# Nanobody mutations at the interface with UPF0102 protein ENI55_00915

The target was the bacterial UPF0102 protein ENI55_00915.

Target sequence: MRFGRRAELLAALSLMLKGYRILRRRFKTSTGEIDLIARRGRLLIAVEVKARQTLGQAAEAVTPGQRARIVRALEVFIAARPDCARMDIRFDVMAVRPRCWPVHLKDAWRPDA

Starting nanobody: QLQLVESGGGLVQPGGSLRLSCAASGFTISDSTTAWVRQPHGKGLEYIATIAAGTNIAWYSDSVKGRFTISRDNAKNTLYLQMNSLKPEDTAMYYCAKTGISSSGKYRPQYKGQGTQVTVSS

In silico complex, binder last:
């Protein structure tokens, strides 16, 4: 198993321990992909998991182009699930380094205004 | 300037059909997630059909699934809603919408038209 897959599993575990319910892993569409989609109460999050040696590298790794693809993919997810359409939405990054517990960067970026 | 113009509404008997049209200008309809939403008198907006940007993937609410079909004609930059087997409960103002996730973290219609009234009664 590649390090990236182990990082995604660890990120999912970290979220579940914080009370999130994982709704989908590796959600793919023709226009984009999201590593993890989760909810906690009325909050819906799309999480990009970055396996980097430093936190700075992980935080910077979600490019504007990738952000647009994540937003489009989440819109497809919500279109099929109307209960999610009324939730608050947040875009997070989970930074995973070797031998370290994941760091959850909440509200790491927002869609273009 | 973005504009959405709905048409095709009217009075129809239960069991009848209508086709709604939404002419879009100021943006390319296939590049955006677009939807039909409706508002029964005195009630909130209901998403009834959505078609995803860049695809033909569509979603329908349970109340219209199997009876309504969303489509678009990219050459005419127009969104359609074919409504069959209409019921009195379908009576509402119908809007087409350019929809998406805002910078404030809400999934909302970002733009919608003036609407077209559909009334289903005997």
């Amino acid at each position: 198993m590649r390090f990236g897959r182990r990082a995604e599993l660890l990120a999912a575990l970290s979220l579940m321990l914080k009370g999130y319910r994982i709704l989908r892993r590796r959600f793919k569409t023709s226009t984009g992909e999201i590593d993890l989609i989760a909810r906690r109460g009325r909050l819906l999050i799309a999480v990009e998991v970055k396996a980097r040696q430093t936190l700075g590298q992980a935080a910077e790794a979600v490019t504007p182009g990738q952000r647009a693809r994540i937003v489009r993919a989440l819109e497809v997810f919500i279109a099929a699930r109307p209960d999610c359409a009324r939730m608050d939405i947040r875009f997070d990054v989970m930074a995973v380094r070797p031998r370290c517990w994941p760091v959850h960067l909440k509200d790491a970026w927002r869609p273009d205004a | 300037q973005l504009q959405l113009v709905e048409s095709g509404g009217g009075l129809v008997q239960p069991g009848g059909s209508l086709r709604l049209s939404c002419a879009a200008s100021g943006f390319t309809i296939s590049d955006s997630t677009t939807a039909w939403v409706r508002q029964p008198h005195g009630k909130g907006l209901e998403y009834i059909a959505t078609i995803a940007a860049g695809t033909n993937i569509a979603w329908y609410s349970d109340s219209v699934k199997g009876r309504f079909t969303i489509s678009r004609d990219n050459a005419k930059n127009t969104l359609y809603l074919q409504m069959n087997s209409l019921k009195p409960e379908d009576t509402a103002m119908y809007y087409c919408a350019k929809t998406g996730i805002s910078s404030s973290g809400k999934y909302r219609p970002q733009y919608k038209g003036q609407g077209t009234q559909v009334t289903v009664s005997s």

Nothing was measured in the lab; all structures and effects on binding were predicted by a model.

## Around the target helix at E75 and A79

The first candidate introduced A53L and W59V into the starting nanobody (residues are numbered sequentially along each chain). Benchmarked against that design, it ranked higher for predicted binding. A53 had made no steady contact, whereas L53 packed against target T31, R72 and E75, plausibly because leucine reaches farther. Binder position 59 traded target P82 for A79. Neither mutation could be credited alone, and both entered the template, the best design so far on which each new candidate was built.

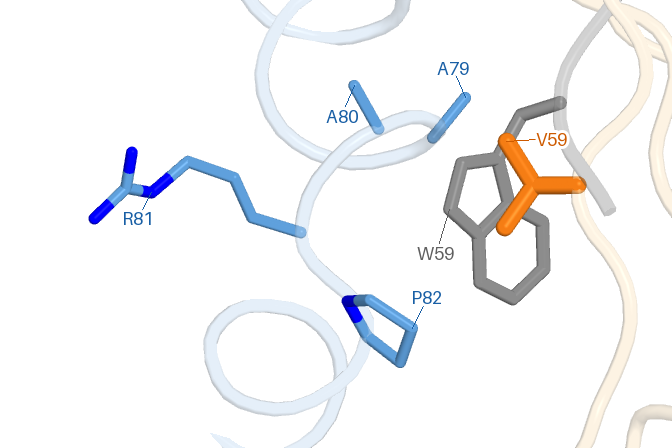
W59V beside target A79, A80, R81 and P82, with the old side chain in gray, the new one in orange and target residues in blue. Only one of the repeated predictions is pictured each time, with dashes for its possible hydrogen bonds; only those that persist from model to model count as bonds in the text.

T99R with G100Y was a large predicted loss for binding. Both original residues had only grazed target E75, and the mutant could not be placed on the target with confidence. Two bulky side chains may have been more than this part of the binder loop could accommodate. The template was kept.

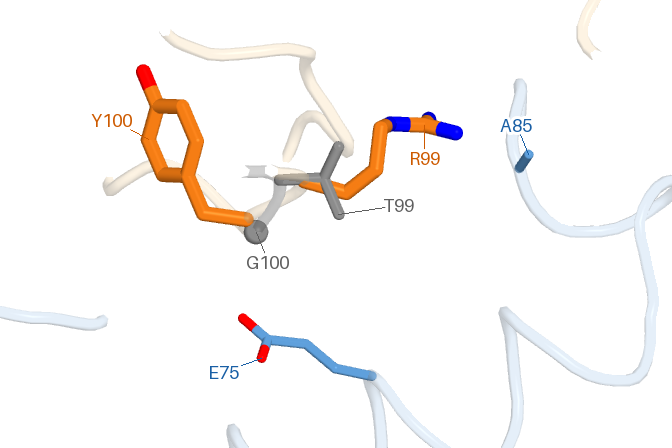
T99R and G100Y with target E75 and A85.

For the T33N and A58T candidate, the computed affinity improved. T33 had scarcely reached target E75, but N33 lay against it and hydrogen-bonded to its backbone, a role that suits asparagine's amide. Binder position 58 had no steady contact before or after, and the contact with target V76 passed from binder A52 to L53. The new hydrogen bond was a plausible cause, though it was not isolated. Both mutations were carried forward.

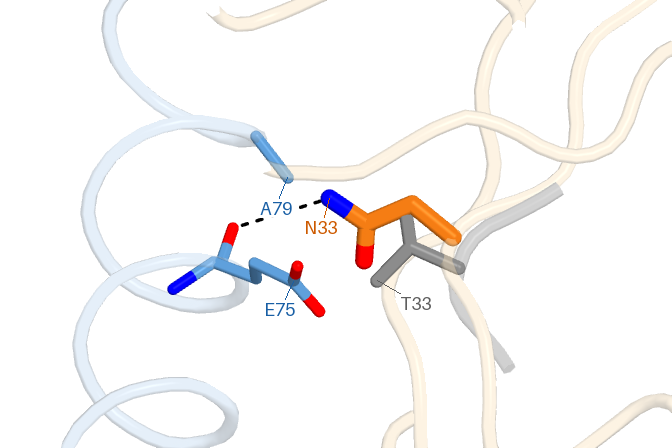
T33N with target E75 and A79.

Grafting N33T and S103P onto the template loosened its modelled grip on the target. The return to threonine gave up the hydrogen bond to target E75 and most of the packing there, while P103 rested on target A113 just as serine had. This fitted a useful role for N33, although proline could also have strained the binder loop. Neither mutation was retained.

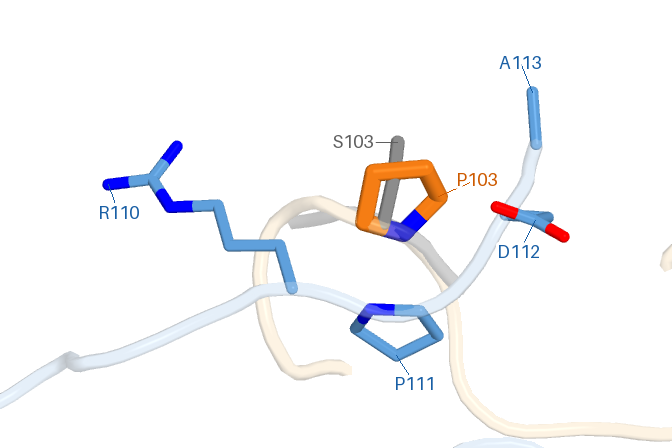
S103P with target R110, P111, D112 and A113.

V59W left the binder's predicted hold on the target tighter than the template's. By this stage V59 sat against target A80 and P82, and tryptophan kept those partners, probably covering their nonpolar surfaces more fully with its broad ring. Binder T50 also gained a hydrogen bond to the backbone of target A79, and binder A52 regained target V76. The reversion joined the template, and it suggested that the first candidate had gained despite W59V.

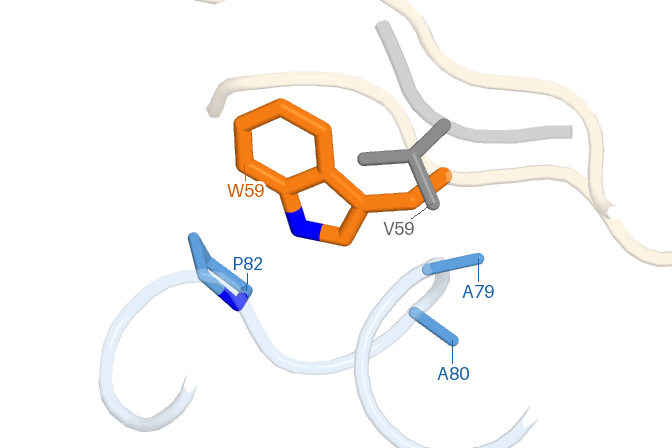
V59W with target A79, A80 and P82.

## The rim, the target strand at I89 and the loop at P111

Benchmarked against the template, the S32A and N56D candidate ranked lower for predicted binding and was dropped. Neither position had a steady target contact before or after, so the contacts did not explain the result.

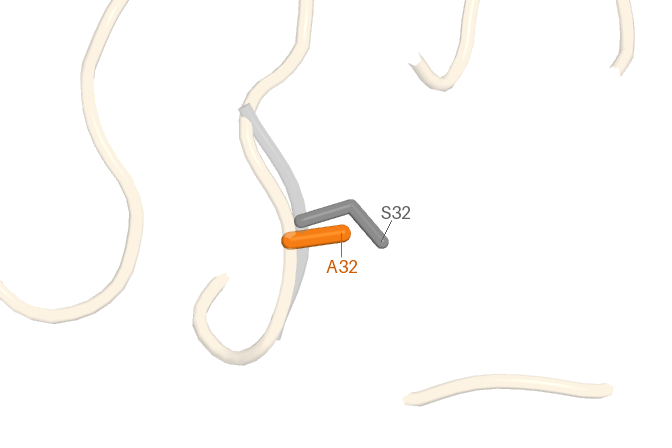
S32A, with no target residue close enough to be drawn.

G105V with K106H was a computed loss for binding. G105 had formed a backbone-to-backbone hydrogen bond with I89 in the target strand, and K106 a salt bridge with target D88. Both links disappeared: V105 instead packed against target I89, F91, R110 and P111, while H106 only brushed target D88 and I89. Binder I101 gained target V71 but lost I78, and binder L53 lost target R72. The added packing apparently could not replace the polar links, with the shorter, mostly neutral histidine a poor substitute for lysine. The template stood.

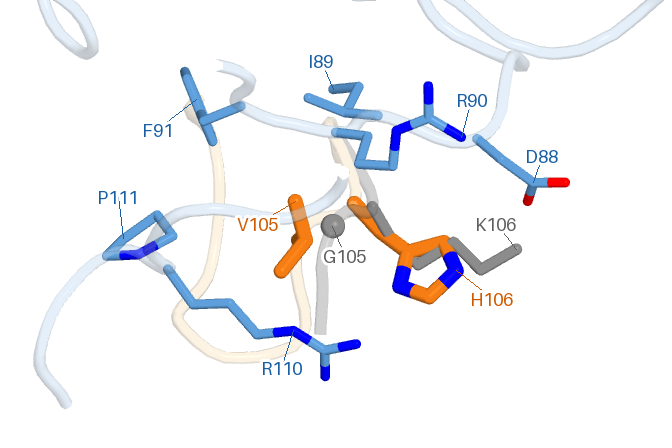
G105V and K106H with target D88, I89, R90, F91, R110 and P111.

For the A52N and S103R candidate, the predicted affinity declined sharply. A52 had sat against target V76, and S103 had lightly touched target R110, P111 and A113. The mutant gave no reliable binding pose, so new contacts could not be read. A larger, polar residue facing valine was one possible cause and arginine's bulk another. Both mutations were discarded.

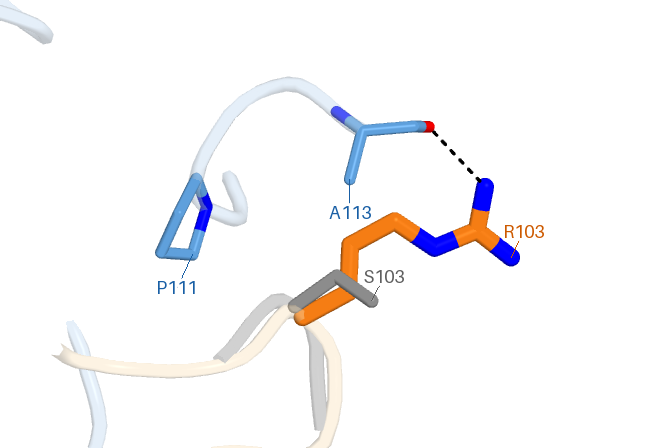
S103R with target P111 and A113.

Adding S32A and S102T to the template greatly loosened its modelled grip, and the candidate was set aside. Binder position 32 still had no steady partner, and position 102 skimmed target P111 as either serine or threonine. The contacts offered no reason for so large a drop.

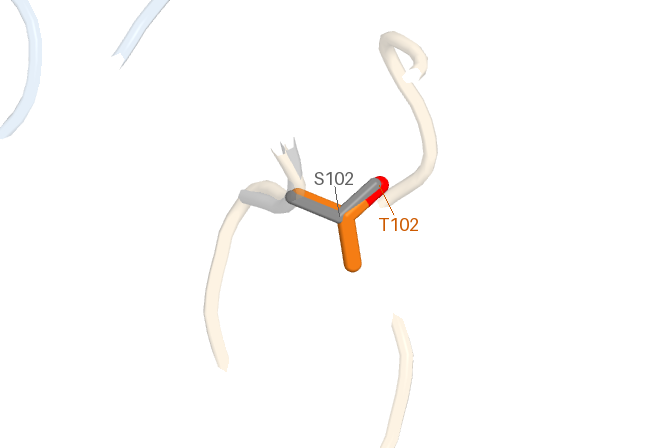
S102T, with no target residue near enough to appear.

## The helix face and its flanking contacts

W59P with G100D left the predicted hold on the target far looser. P59 kept target A80 but lost P82, while D100, like the glycine before it, made only glancing contact with target E75. Binder N33 lost its hydrogen bond and packing at target E75, and binder L53 lost target R72. New packing of binder Y47 on target A85 and binder T50 on target A79 did not compensate. Removing the aromatic ring and placing an acid near a glutamate could each have contributed. The template was unchanged.

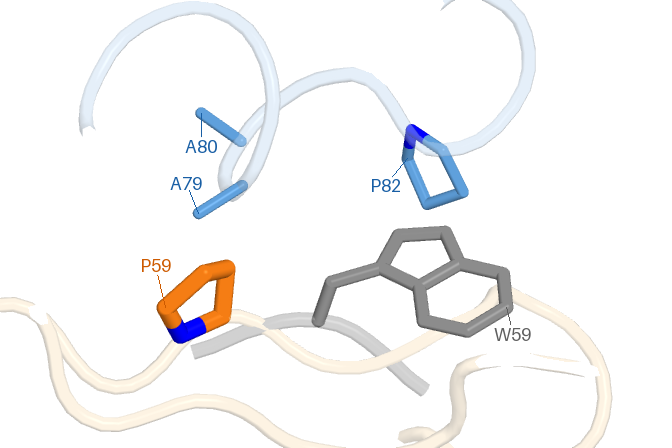
W59P with target A79, A80 and P82.

Compared with the template, the N33H and S103T candidate ranked far lower for computed binding. N33 had bonded to the backbone of target E75, whereas S103 had made only faint contact with target R110, P111 and A113. No dependable pose emerged for the mutant. A histidine ring may not have fitted where the amide did, but S103T could not be ruled out, and neither was kept.

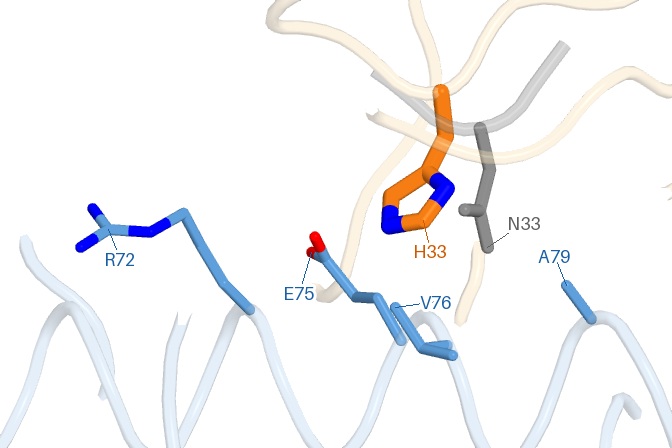
N33H with target R72, E75, V76 and A79.

S102T with P109I was a predicted gain for binding. Binder position 102 still only grazed target P111, and position 109 had no steady contact in either form. Nearby, however, binder I101 added target V71 to its partners. Replacing a rigid proline may have let the loop seat I101 better, though the two mutations were not separated. Both entered the template. S102T was thus tolerated here, despite the poor showing of its earlier pairing with S32A.

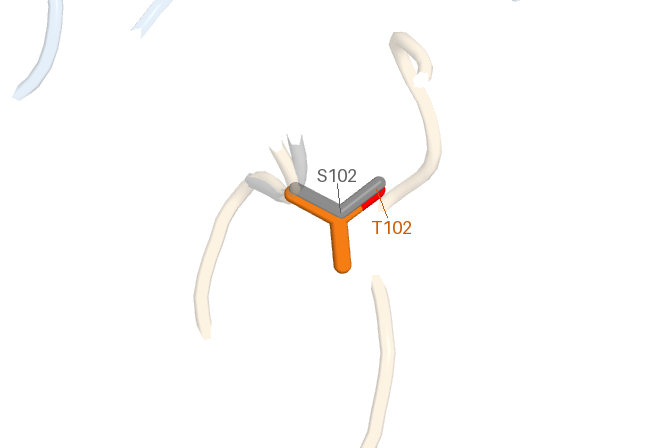
S102T, with no target residue within drawing range.

For the N33I and G105L candidate, the modelled affinity fell steeply. I33 still lay against target E75 and L105 against target I89, but the hydrogen bond at each site was gone. The binder shifted on the target, with A52 losing target V76 and L53 losing target R72 and E75. Those hydrogen bonds may have fixed the binder's orientation in a way that nonpolar contact could not. The candidate was not adopted.

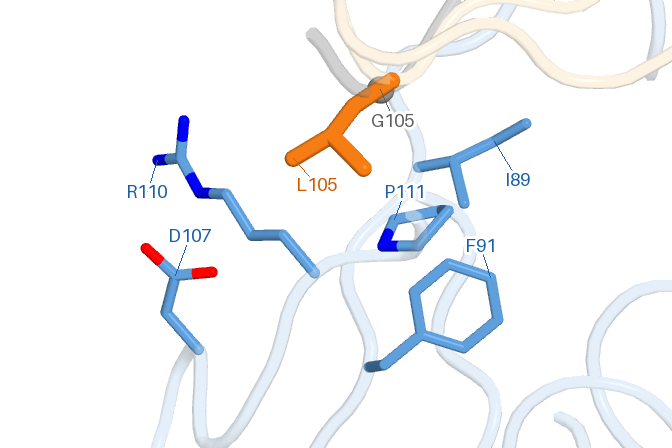
G105L with target I89, F91, D107, R110 and P111.

## Around target V76 and the loop at S30

Grafting A52W alone onto the template severely weakened its predicted grip. Alanine's methyl group had fitted against target V76, whereas the tryptophan mutant could not be positioned with confidence. Together with the earlier candidate containing A52N, this suggested that there was little spare room against the helix. The template kept A52.

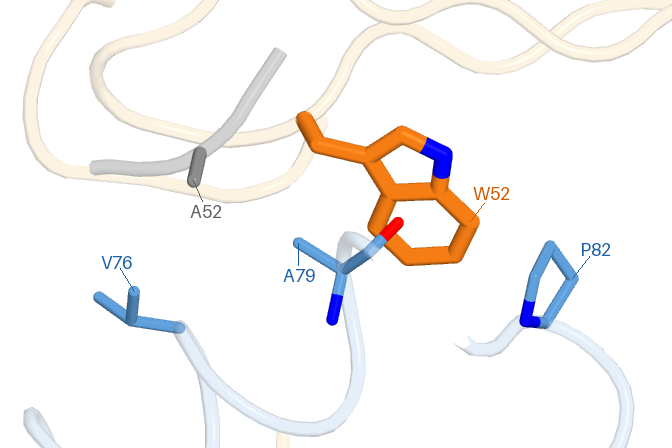
A52W with target V76, A79 and P82.

S32A with N33V left the computed hold much looser than the template's. V33 packed against target E75 and A79, but its side chain could not make asparagine's hydrogen bond. Binder L53 also lost target E75, and binder I101 lost target V71. Position 32 again had no steady contact, yet every candidate containing S32A had fared worse, so the drop could not be assigned to N33V alone. Neither was carried forward.

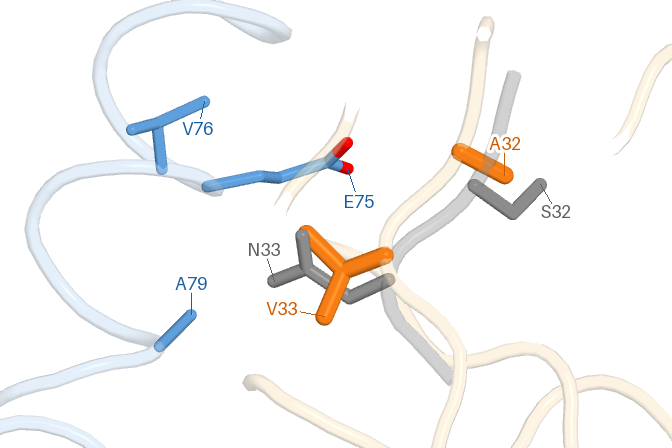
N33V and S32A with target E75, V76 and A79.

Benchmarked against the template, the T50W and A52V candidate ranked far lower for predicted binding. W50 gave up threonine's hydrogen bond to the backbone of target A79 and found no steady partner, while V52 kept target V76 and added A79. Packing was lost between binder N33 and target E75, binder W59 and target A80, and binder I101 and target V71. The extra bulk may have pushed the binder away from the helix. The template stayed as it was.

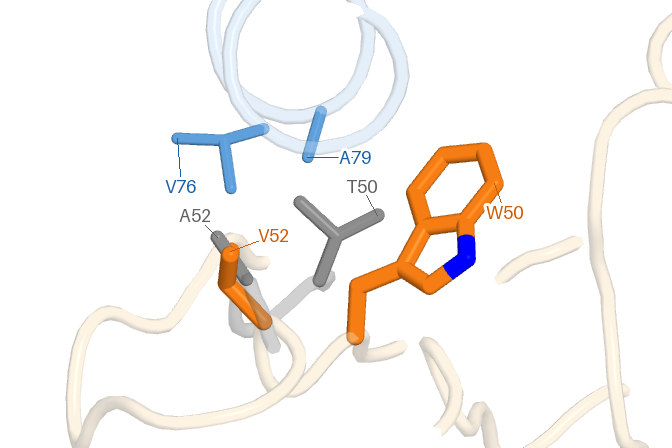
A52V and T50W with target V76 and A79.

L53P with G54D was a heavy loss for modelled binding. L53 had spanned target T31, R72, E75 and V76, of which proline retained only V76. The backbone hydrogen bond from G54 to target S30 gave way to faint contacts between D54 and target S30, T31 and R72, and binder I101 lost target V71. Adding proline and removing glycine could both have distorted this turn. Neither mutation was kept.

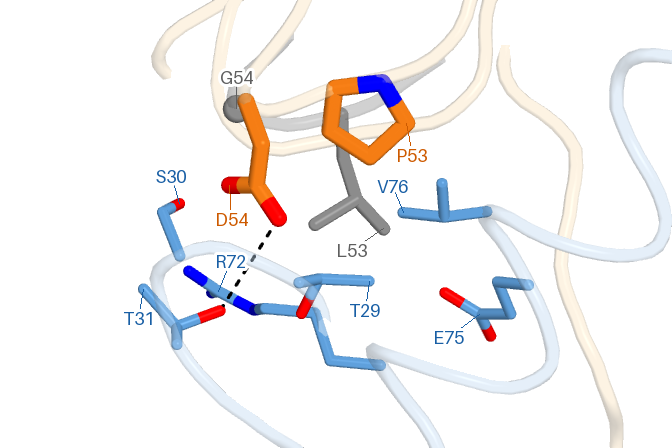
L53P and G54D with target T29, S30, T31, R72, E75 and V76.

## The whole interface

The best design overall was the template formed when S102T and P109I were added. It differed from the starting nanobody by T33N, A53L, A58T, S102T and P109I, ranked far above it for predicted binding, and had a confidently modelled interface.

Best design: QLQLVESGGGLVQPGGSLRLSCAASGFTISDSNTAWVRQPHGKGLEYIATIALGTNITWYSDSVKGRFTISRDNAKNTLYLQMNSLKPEDTAMYYCAKTGITSSGKYRIQYKGQGTQVTVSS

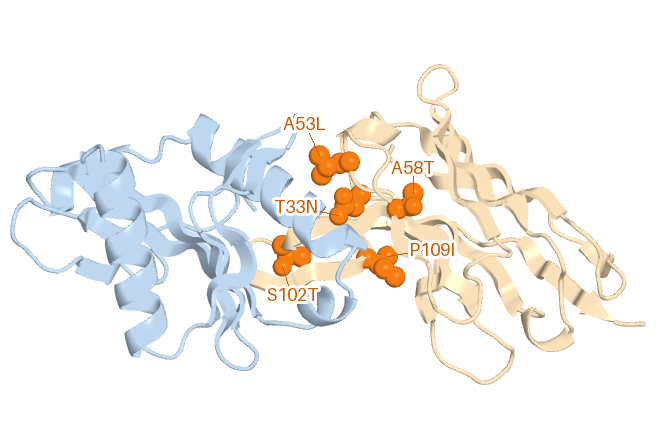
The whole final complex, with the target in pale blue, the binder in pale orange and the side chains that differ from the start as orange spheres.

## What the predictions favored against this target

The predictions favored nonpolar side chains sized to each site along the target helix. Binder I101 lay against target V71, L74, E75, I78, I89 and F91, with a backbone hydrogen bond to E75, and binder Y107 covered target I78 and A85, although neither position was varied. On the binder, leucine at 53 bridged the helix and target T31, tryptophan at 59 outdid valine against target A80 and P82, and a small alanine at 52 suited target V76.

They also favored keeping the polar links around that packing, most of them involving backbone atoms. In the binder, these were asparagine at 33 for target E75, threonine at 50 for target A79, glycines at 54 and 105 for target S30 and I89 respectively, and a positively charged lysine at 106 for target D88.

The predictions argued against adding bulk at binder positions 50, 52, 99 and 100, placing proline at 53 or 59, introducing S32A, and trading hydrogen bonds for nonpolar contact at 33 or 105. Apart from A52W, these warnings came from paired mutations, so they applied most firmly to the combinations tried.